Side-chain swaps in a nanobody against a YtkA-like protein

The target is a bacterial YtkA-like domain-containing protein, or possibly one domain of it, with the sequence: MNTLEVALERGQTAFRPGEEVRGTASWSLEEPPKAVEVRLYWHTQGKGDQDVEVVETTVLPGPGQMDRREFRFRLPEGPYSFSGKLISLLWAIEVVASPGDMAGRAGIVVSPSGREVVIGRPEGS

The starting nanobody, numbered sequentially along its chain, is: QVQLQESGGGLVQAGGSLRLSCAAAGRTLSNFIVGWFRQAPGKEREFVGTMIWGVGYTYYADSVKGRFIISRDNAKNTVYLQMNSLKPEDTAVYYCAATEELDFDEDNFDYWGQGTQVTVSS

A model of the two together, with the target as the first chain:
């Protein structure tokens, strides 16, 4: 069985723009990987085509078949995590092993308050 | 009420770049969706791209994706359209528009600027 996991430092899942996200990527694979990466990305859900942006990638040198590596990313100024009636935007960190594109993921929230922004509620309604 | 004024249009050679500005007066745009549209002579107005100001999310028409970038300046209450790798088919009057609605559709934009001409020569 192949397993990959992203664990965030101190279990923190809510962040402000510009903060540093730290954690550990770990894996146990049936065969040695040729490559392992950790990616910081966001994607949209809802109306229209899915939009995805990989903001930063860390290539982990000399990955073992079973391994554990630290990572860190500095979050950009945006976009913020948000939810709306038509579209939502979700941030995540993933560890991906090649070949086979096996992956593990941890979701995070990126916003000025540390909570996802809810859009589409008229003030005073 | 919101008043929008575009600027920065002009004549540019194919492959060149141009940055349009849309300054807003009356109210801050922090709770708005702001869009860029364009209309070439004899054609219907078409969507170029949009920004949900408060969260910084941008979305683009396929014809401009990767070439055009929408950004904003909160202090100046201004949205920008950076146009790179311009083509003759980008020639049009460019409009900025704004709405407090939750939808990106052109029919939902309440406030419109007067437009600025962009001409891309071959």
């Amino acid at each position: 069985m192949n397993t990959l996991e992203v664990a965030l430092e101190r279990g923190q899942t809510a962040f402000r723009p510009g903060e540093e996200v730290r954690g550990t990527a770990s894996w146990s694979l049936e065969e040695p990987p040729k490559a392992v990466e950790v990616r910081l990305y966001w994607h949209t859900q809802g109306k229209g085509d899915q939009d995805v942006e990989v903001v930063e990638t860390t290539v982990l040198p000399g990955p073992g078949q079973m391994d554990r590596r630290e990572f860190r990313f500095r979050l950009p100024e945006g976009p913020y995590s948000f939810s709306g009636k038509l579209i939502s935007l979700l941030w995540a960190i993933e560890v991906v092993a090649s070949p086979g594109d096996m992956a593990g993921r941890a979701g995070i929230v990126v916003s000025p308050s540390g909570r996802e922004v809810v859009i589409g509620r008229p003030e005073g309604s | 009420q919101v008043q929008l004024q575009e600027s920065g249009g002009g004549l540019v050679q194919a492959g060149g770049s141009l940055r349009l500005s849309c300054a807003a007066a009356g109210r801050t745009l922090s709770n708005f969706i702001v869009g860029w549209f364009r209309q070439a002579p004899g054609k219907e107005r078409e969507f170029v791209g949009t920004m949900i100001w408060g969260v910084g999310y941008t979305y683009y028409a396929d014809s401009v994706k990767g070439r055009f970038i929408i950004s904003r300046d909160n202090a100046k209450n201004t949205v920008y359209l950076q146009m790179n790798s311009l083509k003759p088919e980008d020639t049009a009057v460019y409009y900025c528009a704004a709405t407090e609605e939750l939808d990106f559709d052109e029919d939902n934009f309440d406030y419109w600027g007067q437009g600025t001409q962009v001409t891309v020569s071959s």

All structures and binding effects described here are computed, and none has been measured.

The first variant swaps Ile52 to Leu in the nanobody's CDR2 loop, and predicted binding is essentially unchanged. Both side chains rest against the target's Phe82, so this aromatic ring seems to accept either shape of branched hydrocarbon. A salt bridge from binder Asp105 to target Lys47 disappears at no evident cost. The starting design remains the reference, the best so far, against which each variant is judged.

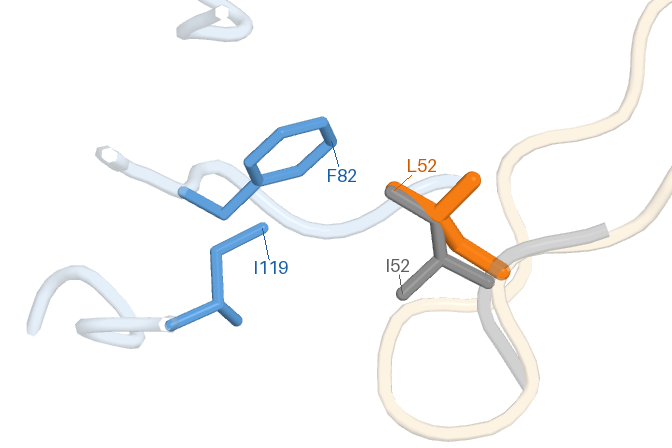
Ile52 to Leu beside target Phe82 and Ile119, with the old side chain in gray, the new one in orange and target residues in blue. Dashes in these pictures mark polar contacts in a single prediction; a bond that most other predictions lack is treated as absent in the text.

Swapping Gly56 to Asp, also in CDR2, is predicted to impair binding. The glycine only grazes target Pro79, and with aspartate the nanobody cannot be placed reliably on the target. The loop may need glycine's small size or backbone freedom here, although the contacts do not establish this. Gly56 stays.

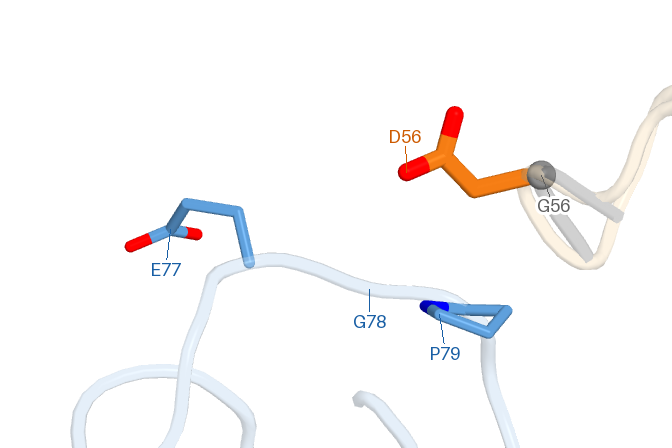
Gly56 to Asp, with target Glu77, Gly78 and Pro79.

Gly54 to Leu together with Val55 to Pro is predicted to destabilize the complex. In the reference, Gly54 brushes target Tyr80, while Val55 makes a backbone-to-backbone hydrogen bond with Tyr80 and packs against Tyr80, Phe82 and Val117. The variant has no dependable binding geometry. Proline lacks an amide hydrogen and restricts the backbone, which could disturb that pairing, but the effects of the two swaps cannot be separated. Neither is kept.

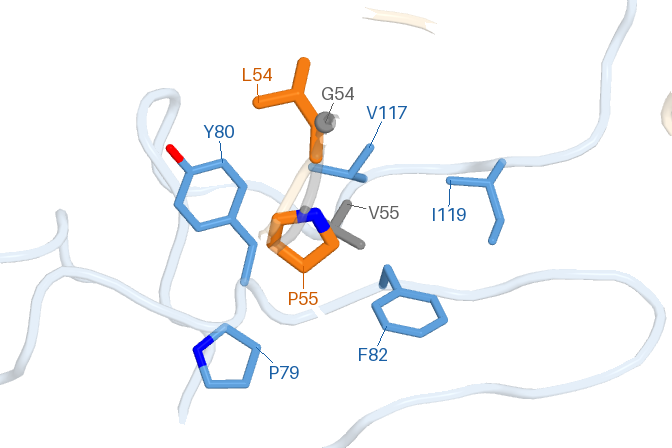
Gly54 to Leu and Val55 to Pro, laid onto the reference pose, with target Pro79, Tyr80, Phe82, Val117 and Ile119.

With Gly54 to Glu alone, the nanobody is predicted to bind better. Where glycine made only a glancing contact with target Tyr80, glutamate lies against target Val117. Its methylene groups can cover a nonpolar surface while the carboxylate stays in water, which may account for the gain. The salt bridge from binder Asp105 to target Lys47 is again lost, suggesting that it is dispensable. This variant becomes the reference.

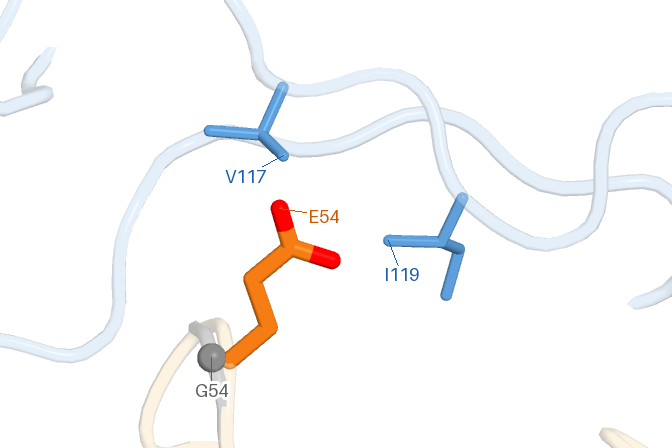
Gly54 to Glu, with target Val117 and Ile119.

Val55 to Met is predicted to be very harmful. Valine fits among target Tyr80, Phe82 and Val117 while its backbone bonds to Tyr80, but with methionine no credible arrangement of the complex emerges. Since both residues are hydrophobic, shape is the likelier issue: a short, beta-branched side chain favors an extended backbone and may fit where a longer one cannot. Valine is retained.

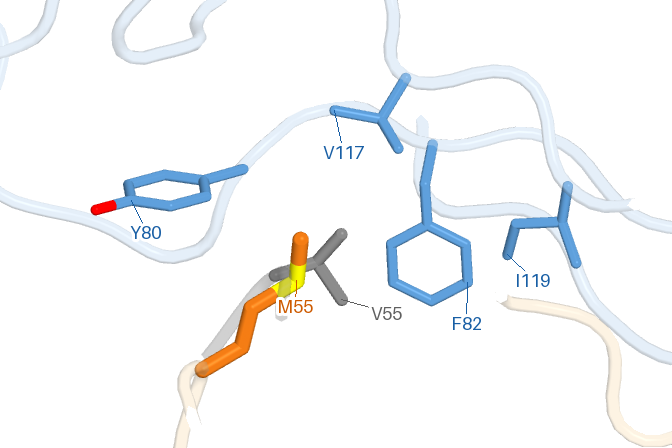
Val55 to Met, with target Tyr80, Phe82, Val117 and Ile119.

In CDR3, Leu102 to Met is predicted to be harmless, though it brings no gain. Leucine packs against target Ile119 and Gly120, whereas methionine only skims Leu86 and Gly120. That the packing can loosen without penalty suggests that hydrophobic contact from this position contributes little. The reference keeps its leucine.

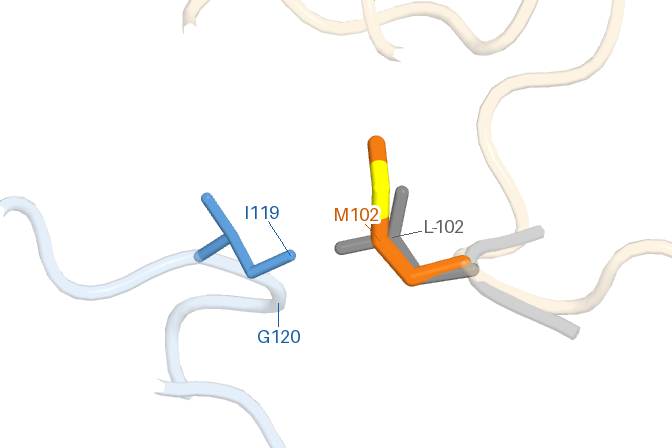
Leu102 to Met, with target Ile119 and Gly120.

When Ile52 is swapped to Ala, predicted binding is sharply reduced. In the current reference the isoleucine touches both Phe82 and Ile119 of the target, and the alanine variant has no well-defined position on that surface. Given that leucine was tolerated, the site appears to need a sizeable nonpolar side chain, which a lone methyl group cannot supply. Ile52 stays.

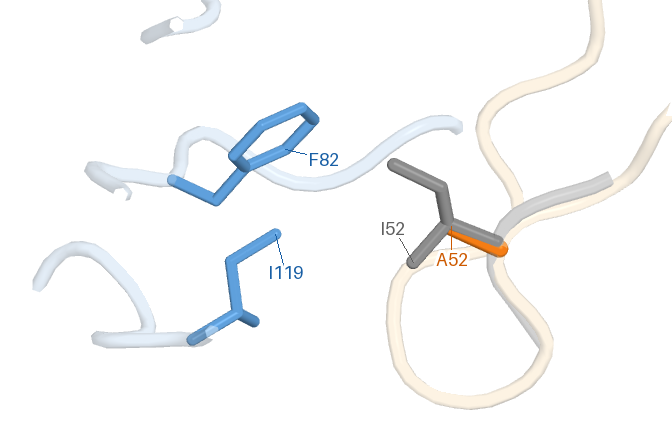
Ile52 to Ala, with target Phe82 and Ile119.

Leu102 to Asp is predicted to stabilize the complex. The residue gives up leucine's packing on target Ile119 and Gly120 and settles against target Lys85. A negative charge near this lysine is plausibly worth more than the lost hydrophobic contact, although the model shows packing between them and no salt bridge. Asp102 joins Glu54 in the new reference.

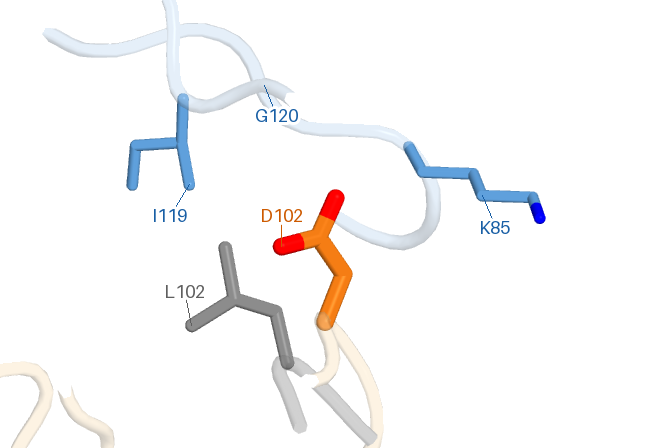
Leu102 to Asp, with target Lys85, Ile119 and Gly120.

Taking the same position from Asp102 to Ala is predicted to impair binding severely. The contact with target Lys85 goes, leaving only a faint touch on Leu86. Simply removing leucine's bulk is therefore unlikely to explain the previous gain, and the carboxylate itself probably matters. Aspartate is retained.

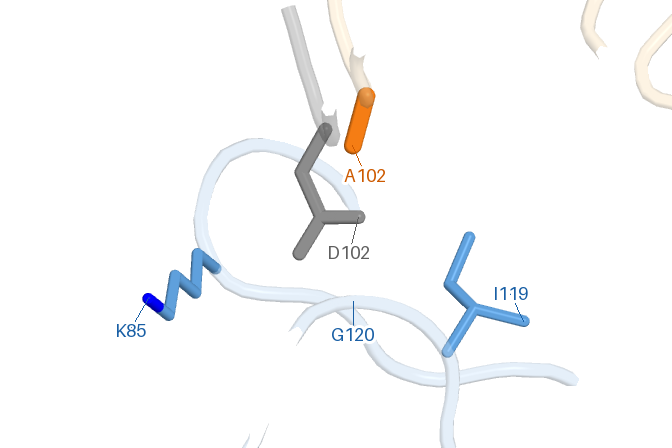
Asp102 to Ala, with target Lys85, Ile119 and Gly120.

The next variant combines Tyr59 to Lys in CDR2 with Glu101 to Tyr in CDR3, and its predicted binding is improved. Tyr59 had only slight contact with target Asp51, and Lys59 has no lasting partner. Glu101 had none either, but Tyr101 hydrogen-bonds to the backbone of target Lys85 and Leu86 and packs against Lys85, Ile119 and Gly120. Elsewhere, binder Tyr57 gains packing on target Asp51, and binder Asp103 loses its packing on target Leu86. Tyrosine's ring and hydroxyl suit a site offering both nonpolar surface and exposed backbone, but neither swap is tested alone, so the gain belongs to the pair. Both enter the reference.

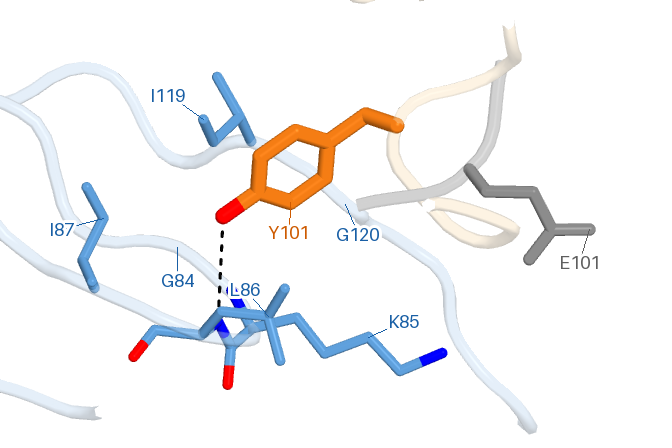
Glu101 to Tyr, with target Gly84, Lys85, Leu86, Ile87, Ile119 and Gly120.

Tyr57 to Trp, in CDR2, is predicted to destabilize the complex greatly. The tyrosine sits among target Trp42, Thr44, Phe82, Ile87 and Leu89, and it both packs against and hydrogen-bonds to Asp51. Tryptophan keeps the other neighbors but loses both interactions with Asp51. The pocket thus seems to ask for more than an aromatic surface, probably a ring of the right size with a well-placed hydrogen-bond donor. The swap is dropped.

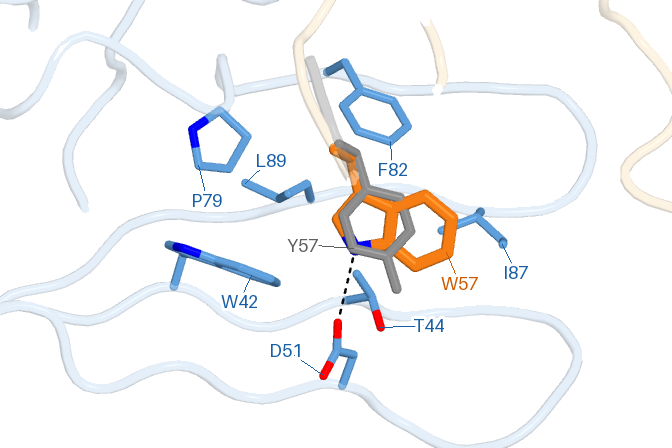
Tyr57 to Trp, with target Trp42, Thr44, Asp51, Phe82, Ile87 and Leu89.

With Val55 swapped to Trp, the nanobody is predicted to bind much worse. No trustworthy pose remains to show what becomes of valine's backbone bond to target Tyr80 or its packing on Tyr80, Phe82 and Val117. As with methionine, the result is consistent with a snug site that has little room for a larger side chain. Val55 stays.

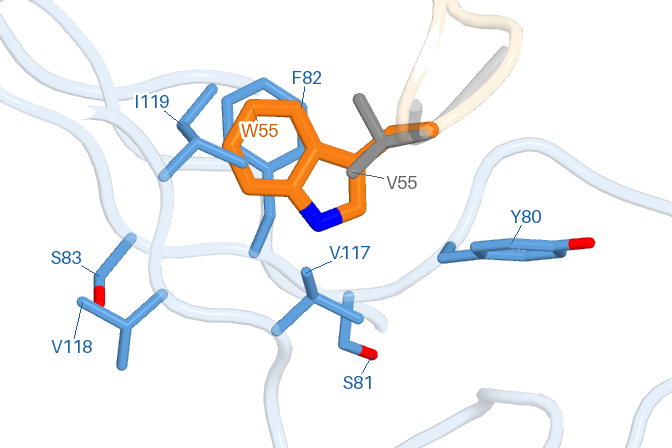
Val55 to Trp, laid onto the reference pose, with target Tyr80, Phe82, Val117 and Ile119 among the surrounding residues.

Two CDR3 swaps made together, Asp102 to Leu and Glu106 to Ser, are predicted to be strongly harmful. In this reference Asp102 packs on target Gly120, which leucine scarcely reaches, and position 106 has no persistent contact as either residue. The result agrees with the earlier preference for aspartate, but the small change in contacts does not explain so large a loss. Each swap removes a negative charge, and either could contribute. The reference is unchanged.

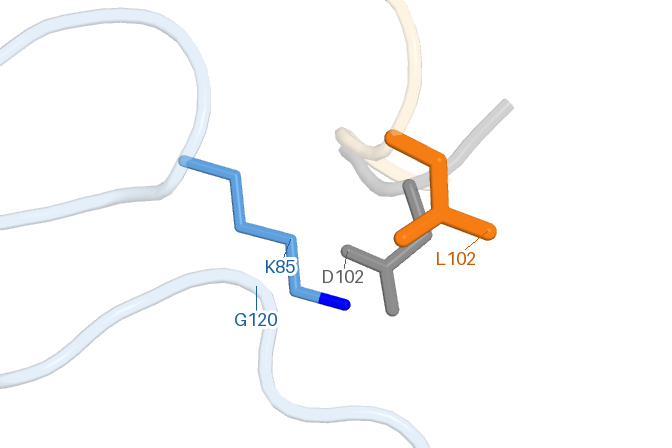
Asp102 to Leu, with target Lys85 and Gly120.

For Tyr57 to Arg, predicted binding is greatly reduced. Arginine could in principle pair with target Asp51, the tyrosine's hydrogen-bond partner, yet the variant finds no convincing binding mode. A flexible, charged side chain is probably a poor substitute for a ring among target Trp42, Phe82, Ile87 and Leu89, where burying a charge would be costly. Tyrosine is retained.

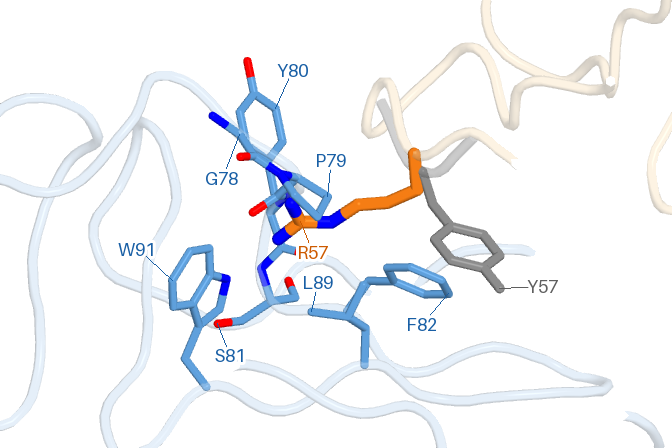
Tyr57 to Arg, laid onto the reference pose, with target Pro79, Tyr80, Phe82, Leu89 and Trp91 among the surrounding residues.

Pairing Tyr57 to Trp with Tyr101 to Leu is predicted to impair binding. Trp57 occupies the tyrosine's pocket and this time hydrogen-bonds to target Asp51, though it still does not pack against it. Leu101 makes no sustained contact, so the bonds to the backbone of target Lys85 and Leu86 vanish along with the packing on Lys85, Ile119 and Gly120. Binder Asp102 also leaves target Gly120. The loss is milder than with Trp57 alone, perhaps because the bond to Asp51 survives, but the contacts do not fully explain the difference, and it is weak grounds for favoring Leu101. Neither swap is kept.

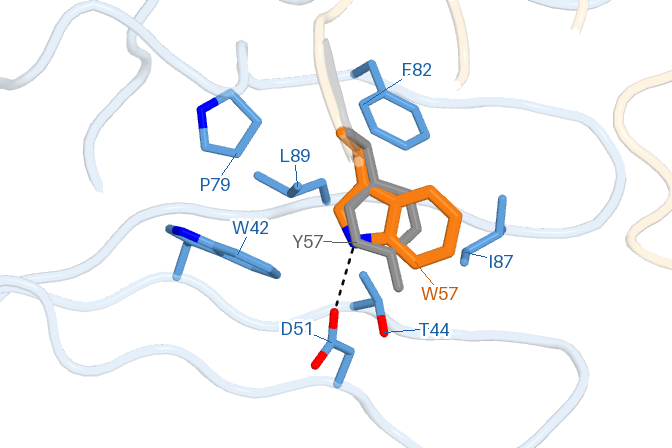
Tyr57 to Trp in the variant that also carries Leu101, with target Trp42, Thr44, Asp51, Phe82, Ile87 and Leu89.

Tyr57 to Lys is predicted to destabilize the complex severely. The tyrosine's ring packing and its hydrogen bond to target Asp51 give way to a model in which the nanobody's placement is uncertain. As with arginine, a positive charge apparently cannot make up for the missing ring in this largely nonpolar pocket. Tyr57 stays.

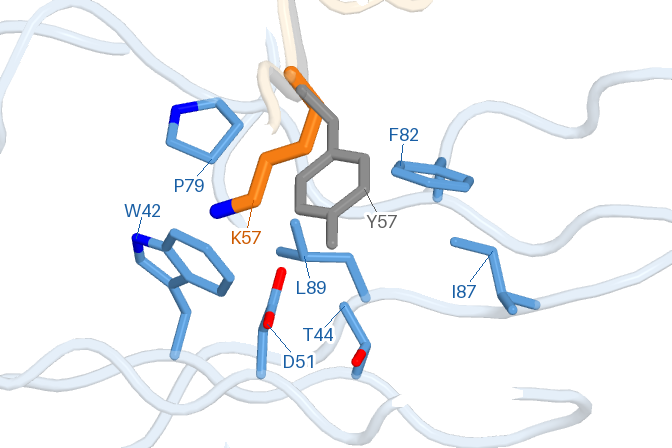
Tyr57 to Lys, laid onto the reference pose, with target Trp42, Thr44, Asp51, Phe82, Ile87 and Leu89.

The best design overall carries Gly54 to Glu, Tyr59 to Lys, Glu101 to Tyr and Leu102 to Asp. It is predicted to bind much better than the starting nanobody, and its interface is modelled with moderate confidence.

Its sequence is: QVQLQESGGGLVQAGGSLRLSCAAAGRTLSNFIVGWFRQAPGKEREFVGTMIWEVGYTKYADSVKGRFIISRDNAKNTVYLQMNSLKPEDTAVYYCAATEYDDFDEDNFDYWGQGTQVTVSS

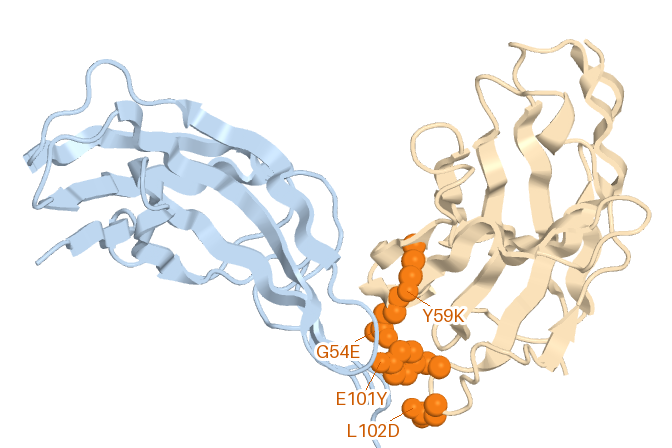
The whole final complex, with the target in pale blue, the binder in pale orange and the side chains that differ from the start as orange spheres.

The predictions favor a binder that grips this target with a closely fitted CDR2. They call for tyrosine at position 57, with its ring among target Trp42, Thr44, Phe82, Ile87 and Leu89 and a hydrogen bond to Asp51. Position 55 suits a compact valine that packs on target Tyr80, Phe82 and Val117 and pairs with the Tyr80 backbone. Position 52 needs isoleucine or leucine against target Phe82, and position 54 benefits from a glutamate lying along target Val117 and Ile119. In CDR3, the predictions favor aspartate at 102, near target Lys85 and Gly120, and tyrosine at 101, bonded to the backbone of target Lys85 and Leu86, although that tyrosine's benefit is seen only together with binder Lys59.

The predictions argue against tryptophan or a positive charge at 57, larger side chains at 55, alanine at 52, aspartate in place of Gly56, and giving up the acid at 102. The starting salt bridges from binder Asp103 and Asp105 to target Lys47 are not among the final contacts, and they appear to matter less than a close fit to the nonpolar surface around target Phe82.